# Designing a minibinder against a Chromatiaceae peptidase-domain protein

The target is a Peptidase S24/S26A/S26B/S26C domain-containing protein from Chromatiaceae, and the sequence shown may be just one domain of it. Its binding site combines loops, strands and a short helical stretch, presenting nonpolar side chains, charged groups and exposed backbone.

Target sequence: MKLHHQQAVLGPDGCLAAALDDGEQVVLRVTGDCMTPDLQDRAKVRVARSRLFVPGDVVAFYSVHQHRLMMHRFLGYVRSHGQWKLMTMADRGVRPDPLVAWPGVLGRVVAQSDRAYQVAPGKRLLAVGRYIVFCSRLLARHR

Starting binder, 75 residues: DDDVDDANLDEPLNLDGYSKKEIRAYFAKRAKARGLSESSARLAAQFAYRLYKAGIIKKKRDFKTLAEGIKAQAQ

This is the structural model for those sequences.
Amino acid sequence: MKLHHQQAVLGPDGCLAAALDDGEQVVLRVTGDCMTPDLQDRAKVRVARSRLFVPGDVVAFYSVHQHRLMMHRFLGYVRSHGQWKLMTMADRGVRPDPLVAWPGVLGRVVAQSDRAYQVAPGKRLLAVGRYIVFCSRLLARHR
Amino acid sequence: DDDVDDANLDEPLNLDGYSKKEIRAYFAKRAKARGLSESSARLAAQFAYRLYKAGIIKKKRDFKTLAEGIKAQAQ
Repeated sequence: MKLHHQQAVLGPDGCLAAALDDGEQVVLRVTGDCMTPDLQDRAKVRVARSRLFVPGDVVAFYSVHQHRLMMHRFLGYVRSHGQWKLMTMADRGVRPDPLVAWPGVLGRVVAQSDRAYQVAPGKRLLAVGRYIVFCSRLLARHR
Repeated sequence: DDDVDDANLDEPLNLDGYSKKEIRAYFAKRAKARGLSESSARLAAQFAYRLYKAGIIKKKRDFKTLAEGIKAQAQ
């Protein structure tokens, strides 16, 4: 894996890699229990621009498959059809989301309510493990 | 201007040839007309521009869906 700085700087459309400008934040409401217990249903979270994600971060993104904004755990980057995309997964899910293209990315969850959102080390380790497993499955399907 | 009128949602956005500033202004105006705050409308416009240039949103319905998602999840 290359350095995260290089991947973020070299994102598929660099200057257009995230929807938020520097310093911008937006408050979004969590819907459903897919990210419990870390993010509770109806909780308000603050999303900030991020040019680099590390495994375990929570990404807010637009899902073209669900036609709505989603907030799921980042597992890692995947190269697909000449573009870098994000592999994400609900904490309570059993398989990753469809790969997220950079133009669909809003940002990273940085706070829940009045408190900074900190990702427990165990969540980061789990995300890395899931990334390895599911990347292996992707490679097996390419023939 | 009835671009927020749901009767036209299947019409294409047709923003090719306009500048980044013009496209963002188009989206921000429509987001505010849908009830987004100034800051949320600016966010929606920046995000919509990126998705439009990437071919991910193409019709007025696609922007409506995006704007409503941001509105529902922002205060």

All structures and binding effects described here are computed, and none has been measured. Each round mutates the template, meaning the best binder so far, and is judged against it. The template changes only when a variant beats it.

## Round 1: L43E

Binder L43, in helix 2, only grazes target A19, L20, V26 and L106. What happens when it becomes glutamate?

Result: Predicted affinity decreases, and the model cannot place the binder reliably. The neighboring target side chains are all nonpolar, so a charge here probably gives up water with nothing to pair with.

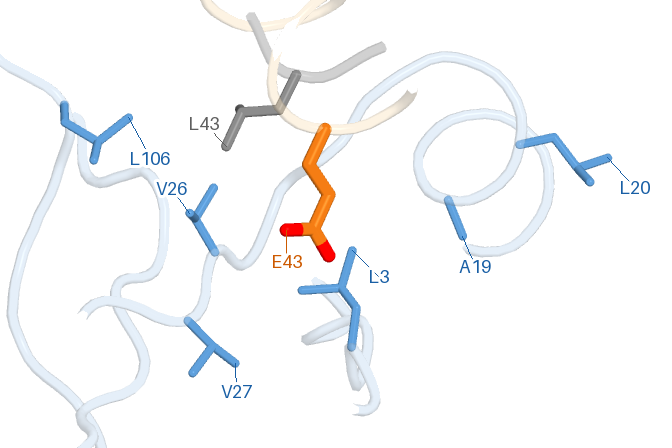
L43E near target A19, L20, V26 and L106, with the old side chain gray, the new one orange and target residues blue. These views use one predicted model apiece and draw its polar contacts as dashes; some don't hold up in repeat predictions, and the text doesn't count them.

## Round 2: F47Y + Q73F

Binder F47, in helix 2, rests against target A19, Y62, L69, G104, V105 and L106. Binder Q73, in helix 3, touches target L69 and shares a backbone-to-backbone hydrogen bond with target R29. How do tyrosine and phenylalanine fare in their places?

Result: The pair is disfavored by the calculation, and no dependable pose emerges. Burying a hydroxyl at 47 or fitting a ring at 73 could be costly, but the effects cannot be separated.

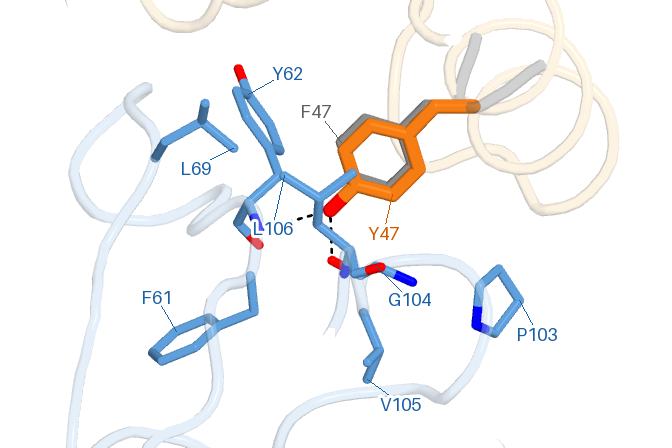
F47Y among target Y62, L69, G104, V105 and L106.

## Round 3: I70V + Q73L

In binder helix 3, I70 and Q73 both lean on target L69, and Q73 has its backbone bond to target R29. What follows from shortening the first and making the second nonpolar?

Result: The variant underperforms in silico, with its placement uncertain. Valine may cover target L69 less well, and leucine has no side chain hydrogen bonds to offer. Either could matter.

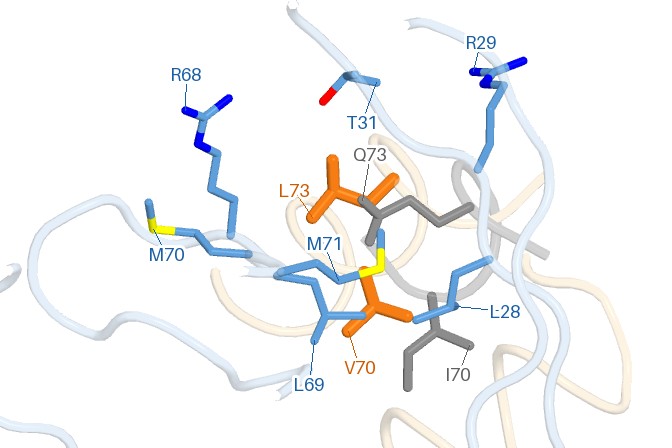
I70V + Q73L near target L28, R29, T31 and L69.

## Round 4: R50V + A72I

Binder R50, in helix 2, lies along target L16 through A19 and hydrogen-bonds to the backbone of L16 and A18. Binder A72, in helix 3, has no lasting target contact. What do two branched, nonpolar side chains do here?

Result: Predicted affinity increases, and this variant becomes the template. V50 sits against target A17, A18 and P103, while I72 makes no steady contact. The binder shifts: its R24 forms a salt bridge with target D21, and its Q46 hydrogen-bonds to target E24 and the A19 backbone. Compact valine may let the helix settle differently, though this round cannot divide the credit between the mutations.

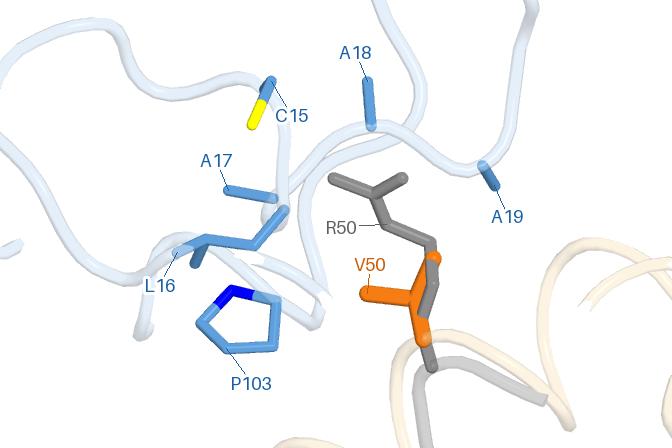
R50V beside target L16, A17, A18, A19 and P103.

## Round 5: R42Y + Q46V

In binder helix 2, R42 forms a salt bridge with target E24. Binder Q46 hydrogen-bonds to that glutamate too, and both touches target A19 and bonds to its backbone. How does the model respond to tyrosine and valine?

Result: This design is much less likely to bind, by the model, which finds no convincing arrangement. Removing the positive charge and the amide together probably leaves target E24 poorly partnered.

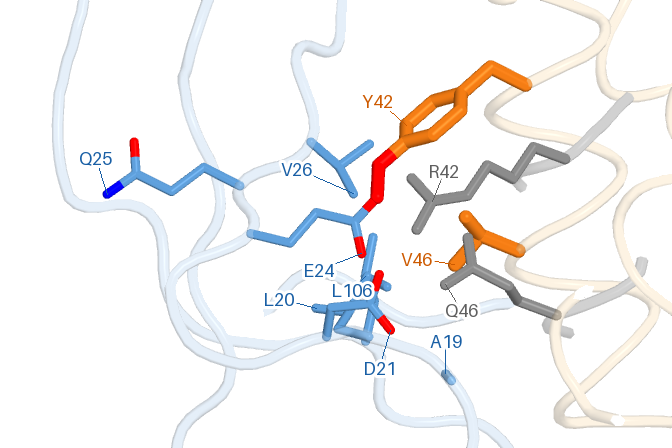
R42Y + Q46V near target A19, D21 and E24.

## Round 6: Q46F

Binder Q46 links the target's A19 backbone and E24 side chain. What is the effect of an aromatic ring here, with nothing else changed?

Result: Predicted affinity decreases sharply, and the pose is unresolved. Phenylalanine offers more nonpolar surface but cannot make the amide's hydrogen bonds, suggesting that those bonds count for more.

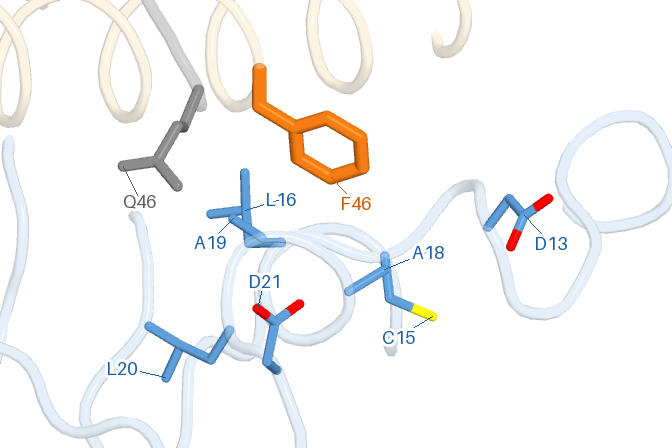
Q46F near target A18, A19, L20 and D21.

## Round 7: L43N

Binder L43 now brushes target V26, L28, L69 and L106. How does asparagine, similar in size but polar, compare?

Result: It is strongly disfavored by the calculation, and the binder has no reliable placement. Since glutamate also fared poorly, the likely problem is polarity in a greasy patch, whether charged or neutral. Even a lightly touching residue can be selective.

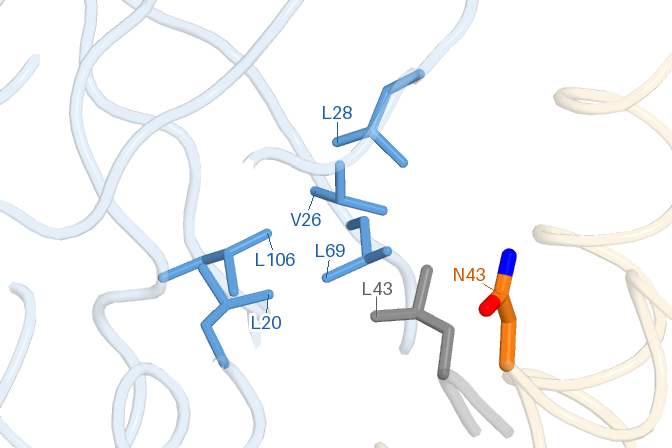
L43N among target V26, L28, L69 and L106.

## Round 8: R42L + V50L

Binder R42 pairs with target E24, and binder V50 contacts target A17, A18 and P103. What happens with leucine at both positions?

Result: The variant underperforms badly in silico and yields no trustworthy pose. L42 cannot form the salt bridge, and L50 may crowd its neighbors, but neither mutation is tested alone.

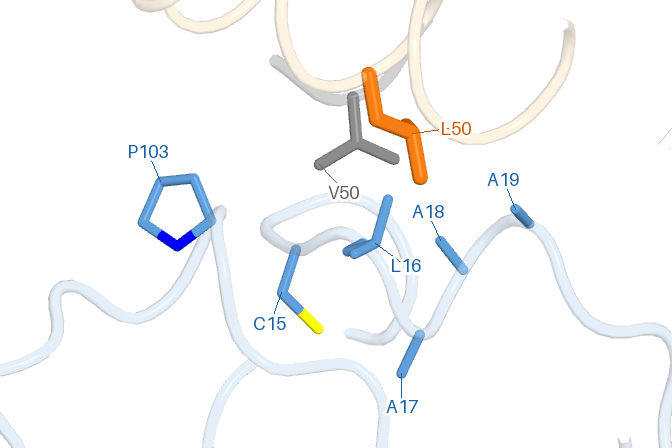
V50L beside target A17, A18 and P103.

## Round 9: Q73N

Binder Q73 now hydrogen-bonds to target T31 and the L69 backbone, as well as touching L69 and pairing backbones with target R29. What changes if its amide sits one carbon closer to the main chain?

Result: The design is less likely to bind, by the model. N73 keeps the backbone pairing and the L69 contact, but trades glutamine's other hydrogen bonds for one to the target R29 backbone. The pose moves. Binder F47 exchanges target G104 for L16, while binder R24 loses target D21 and binder Q46 loses target E24. Shorter reach may pull the whole binder out of position.

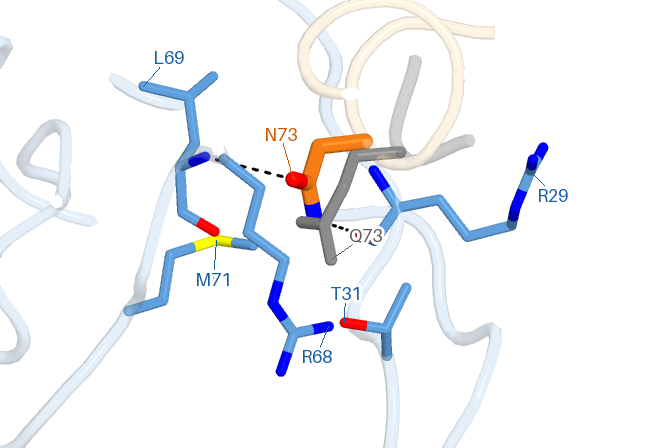
Q73N near target R29, T31 and L69.

## Round 10: Q46L

Binder Q46 touches target A19 and hydrogen-bonds to its backbone and to target E24. How does leucine, of roughly similar bulk, perform?

Result: Predicted affinity decreases steeply, with no well-defined complex. A residue smaller than phenylalanine also fares poorly, which points to the missing amide more than to crowding.

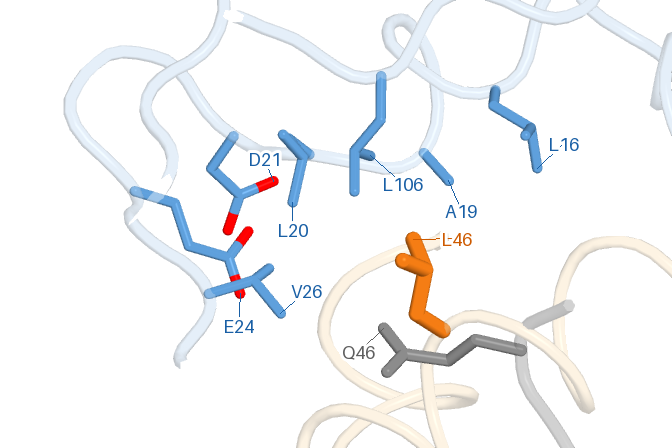
Q46L near target A19, L20, D21 and E24.

## Round 11: L51F

Binder L51, in helix 2, lies against target Y62 and P103. What does a larger, aromatic side chain do there?

Result: The variant outperforms the template by a wide margin in silico and replaces it. F51 keeps those contacts and also reaches target V64 and G104. Elsewhere, binder K20 forms a salt bridge with target D21, binder R24 bonds to the target A19 backbone, and binder I70 meets target Y62. The flat ring probably fills this nonpolar patch more completely, steadying the wider interface.

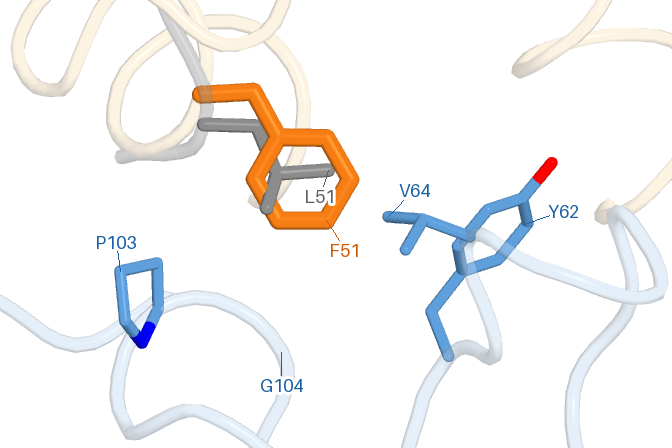
L51F against target Y62, V64, P103 and G104.

## Round 12: Q46F + A48G

Binder Q46 still bridges target A19 and E24, while binder A48, also in helix 2, makes no steady target contact. How do phenylalanine and glycine fare in the new template?

Result: The calculation strongly disfavors them. F46 lies on target A17, A18 and A19 without hydrogen bonds, and G48 has no lasting contact. In the shifted pose, binder I56 meets target V64 and binder Q73 pairs backbones with target R29, but binder K20 and R24 lose their bonds to the target. Losing the amide again seems costly, and glycine may also loosen the helix.

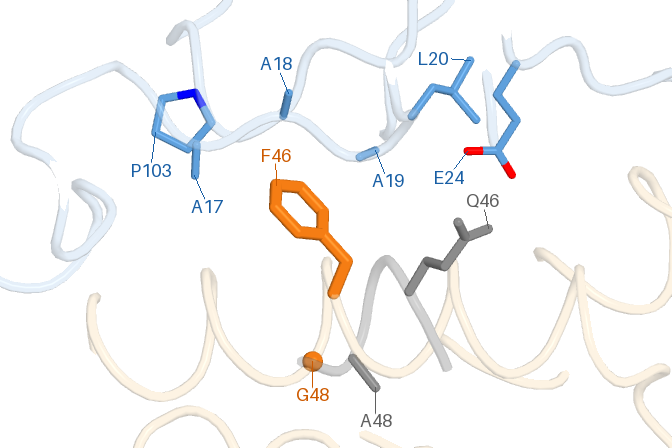
Q46F + A48G near target A17, A18, A19 and E24.

## Round 13: V50R + T65I

Binder V50 contacts target A17, A18 and P103, and binder T65, in helix 3, rests on target H67. What comes of restoring arginine at 50 while placing isoleucine at 65?

Result: Predicted affinity decreases. R50 touches target A19 and P103 and bonds to the backbone of target P103 and V105, while I65 stays on target H67. The binder shifts, and its K20 and R24 lose their target bonds. Those losses may outweigh arginine's gains, though this round alone cannot assign the cause.

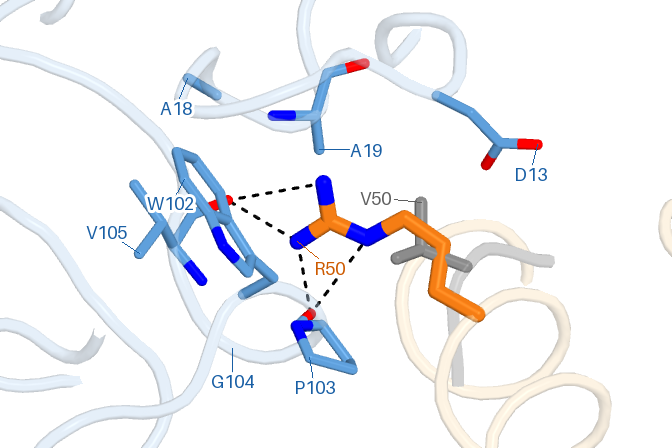
V50R near target A19, P103 and V105.

## Round 14: V50R

Binder V50 sits between the target's A17–A18 stretch and P103. What does arginine do when T65 is left unchanged?

Result: It underperforms in silico. R50 contacts target A19, W102 and P103 and bonds to the W102 backbone. However, binder K20 loses target D21, and binder R24 loses the target A19 backbone. With the mutation isolated, compact valine appears to suit this gap better than a long, charged chain, even one that finds a hydrogen bond.

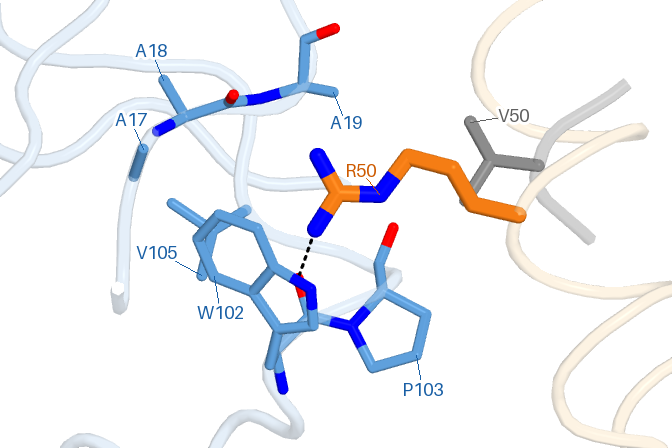
V50R near target A19, W102 and P103.

## Round 15: L43F + A74L

Binder L43 now rests on target L106, and binder A74, in the terminal loop, skims target L28 and L69. What follows from enlarging both?

Result: The design is far less likely to bind, by the model. F43 meets target A19, L20 and V26, and L74 meets target V26 and L28. The binder moves, with its Q46 bonding to the target C15 backbone and its F47 and V50 reaching target L16. Binder K20 and R24 lose their target bonds. Bulk at either position may displace the binder, so added contacts need not mean a better fit.

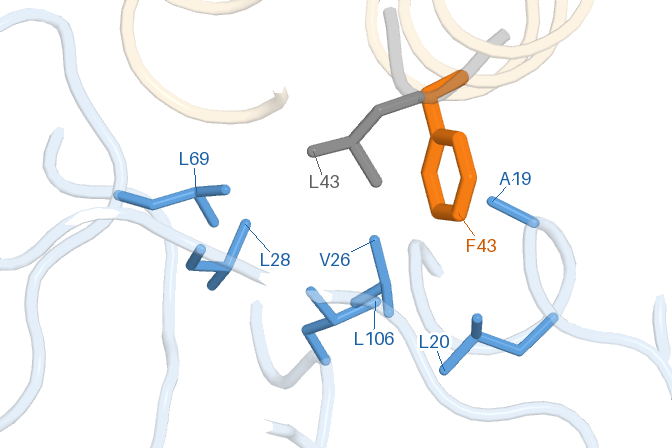
L43F near target A19, L20, V26 and L106.

## Round 16: T65I

Binder T65 touches target H67. What does isoleucine do on its own?

Result: Predicted affinity is about the same, and the template stays. I65 also touches target H67, so threonine's hydroxyl seems dispensable. This supports V50R as the main cause of the decline in round 13.

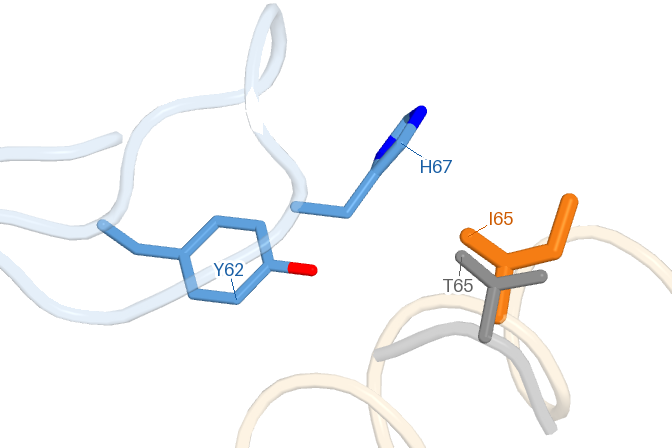
T65I near target Y62 and H67.

## Round 17: Q46R + F47P

Binder Q46 bonds to target E24 and the A19 backbone, and binder F47 contacts target A19, Y62, L69, G104 and L106. How do arginine and proline compare?

Result: They are heavily disfavored by the calculation, which settles on no clear pose. Arginine could in principle pair with target E24, but proline removes a central ring and tends to break helices. The pair therefore says little about arginine alone.

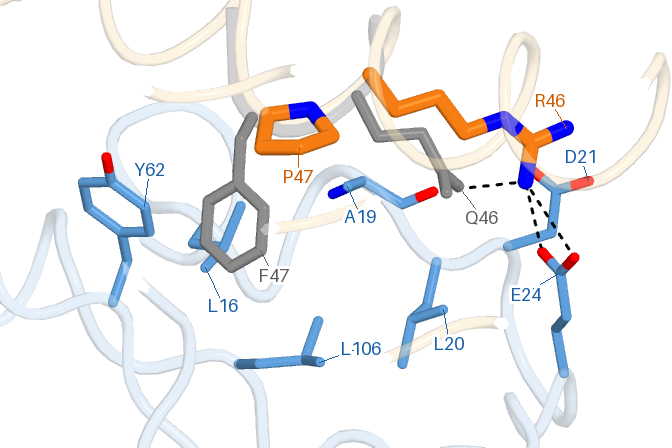
Q46R + F47P near target A19, E24, Y62 and L106.

## Round 18: Q46S + Q73M

Binder Q46 hydrogen-bonds to target E24 and the A19 backbone, and binder Q73 to target T31 and the L69 backbone. What happens with serine and methionine, respectively?

Result: Predicted affinity decreases greatly. S46 still touches target A19 and M73 still touches target L69, but their hydrogen bonds are gone. Serine is probably too short, and methionine has length without an amide. Their separate costs are unknown.

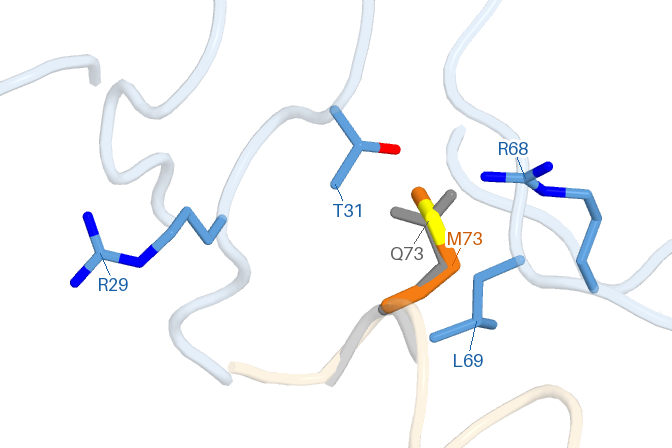
Q73M near target R29, T31 and L69.

## The final design

The best design comes from round 11 and carries R50V + L51F + A72I. It far outperforms the starting binder in silico, and its interface is predicted with confidence.

Final sequence: DDDVDDANLDEPLNLDGYSKKEIRAYFAKRAKARGLSESSARLAAQFAYVFYKAGIIKKKRDFKTLAEGIKIQAQ

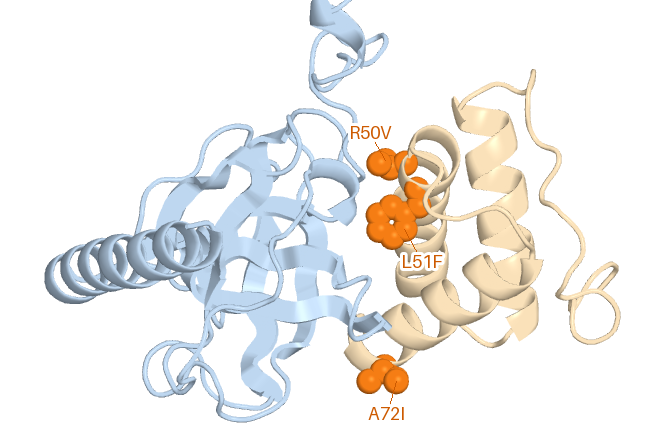
The final complex, with the target pale blue, the binder pale orange and side chains that differ from the start as orange spheres.

## What this target wants

The predictions favor a nonpolar core on binder helix 2, with side chains sized to fit. Leucine suits 43, beside target L106, and compact valine suits 50, between target A17, A18 and P103. Phenylalanine at 51, covering target Y62, V64, P103 and G104, gives the clearest gain. Binder F47 spans the middle of the site, although it is never mutated alone. Binder A54, I56, L66 and I70 extend the core, while position 65 accepts threonine or isoleucine.

Around that core, the calculations favor polar groups with enough reach: glutamine at 46 for target A19 and E24, and glutamine at 73 for target T31 and the L69 backbone. Positive charges accompany the best design, with binder K20 and R24 facing target D21 and binder R42 facing target E24, though none is tested in isolation.

The predictions argue against polar residues at 43, nonpolar replacements at 46, arginine at 50 and a shorter amide at 73. They also discourage changes that win local contacts while costing the binder its bonds to target A19 and D21.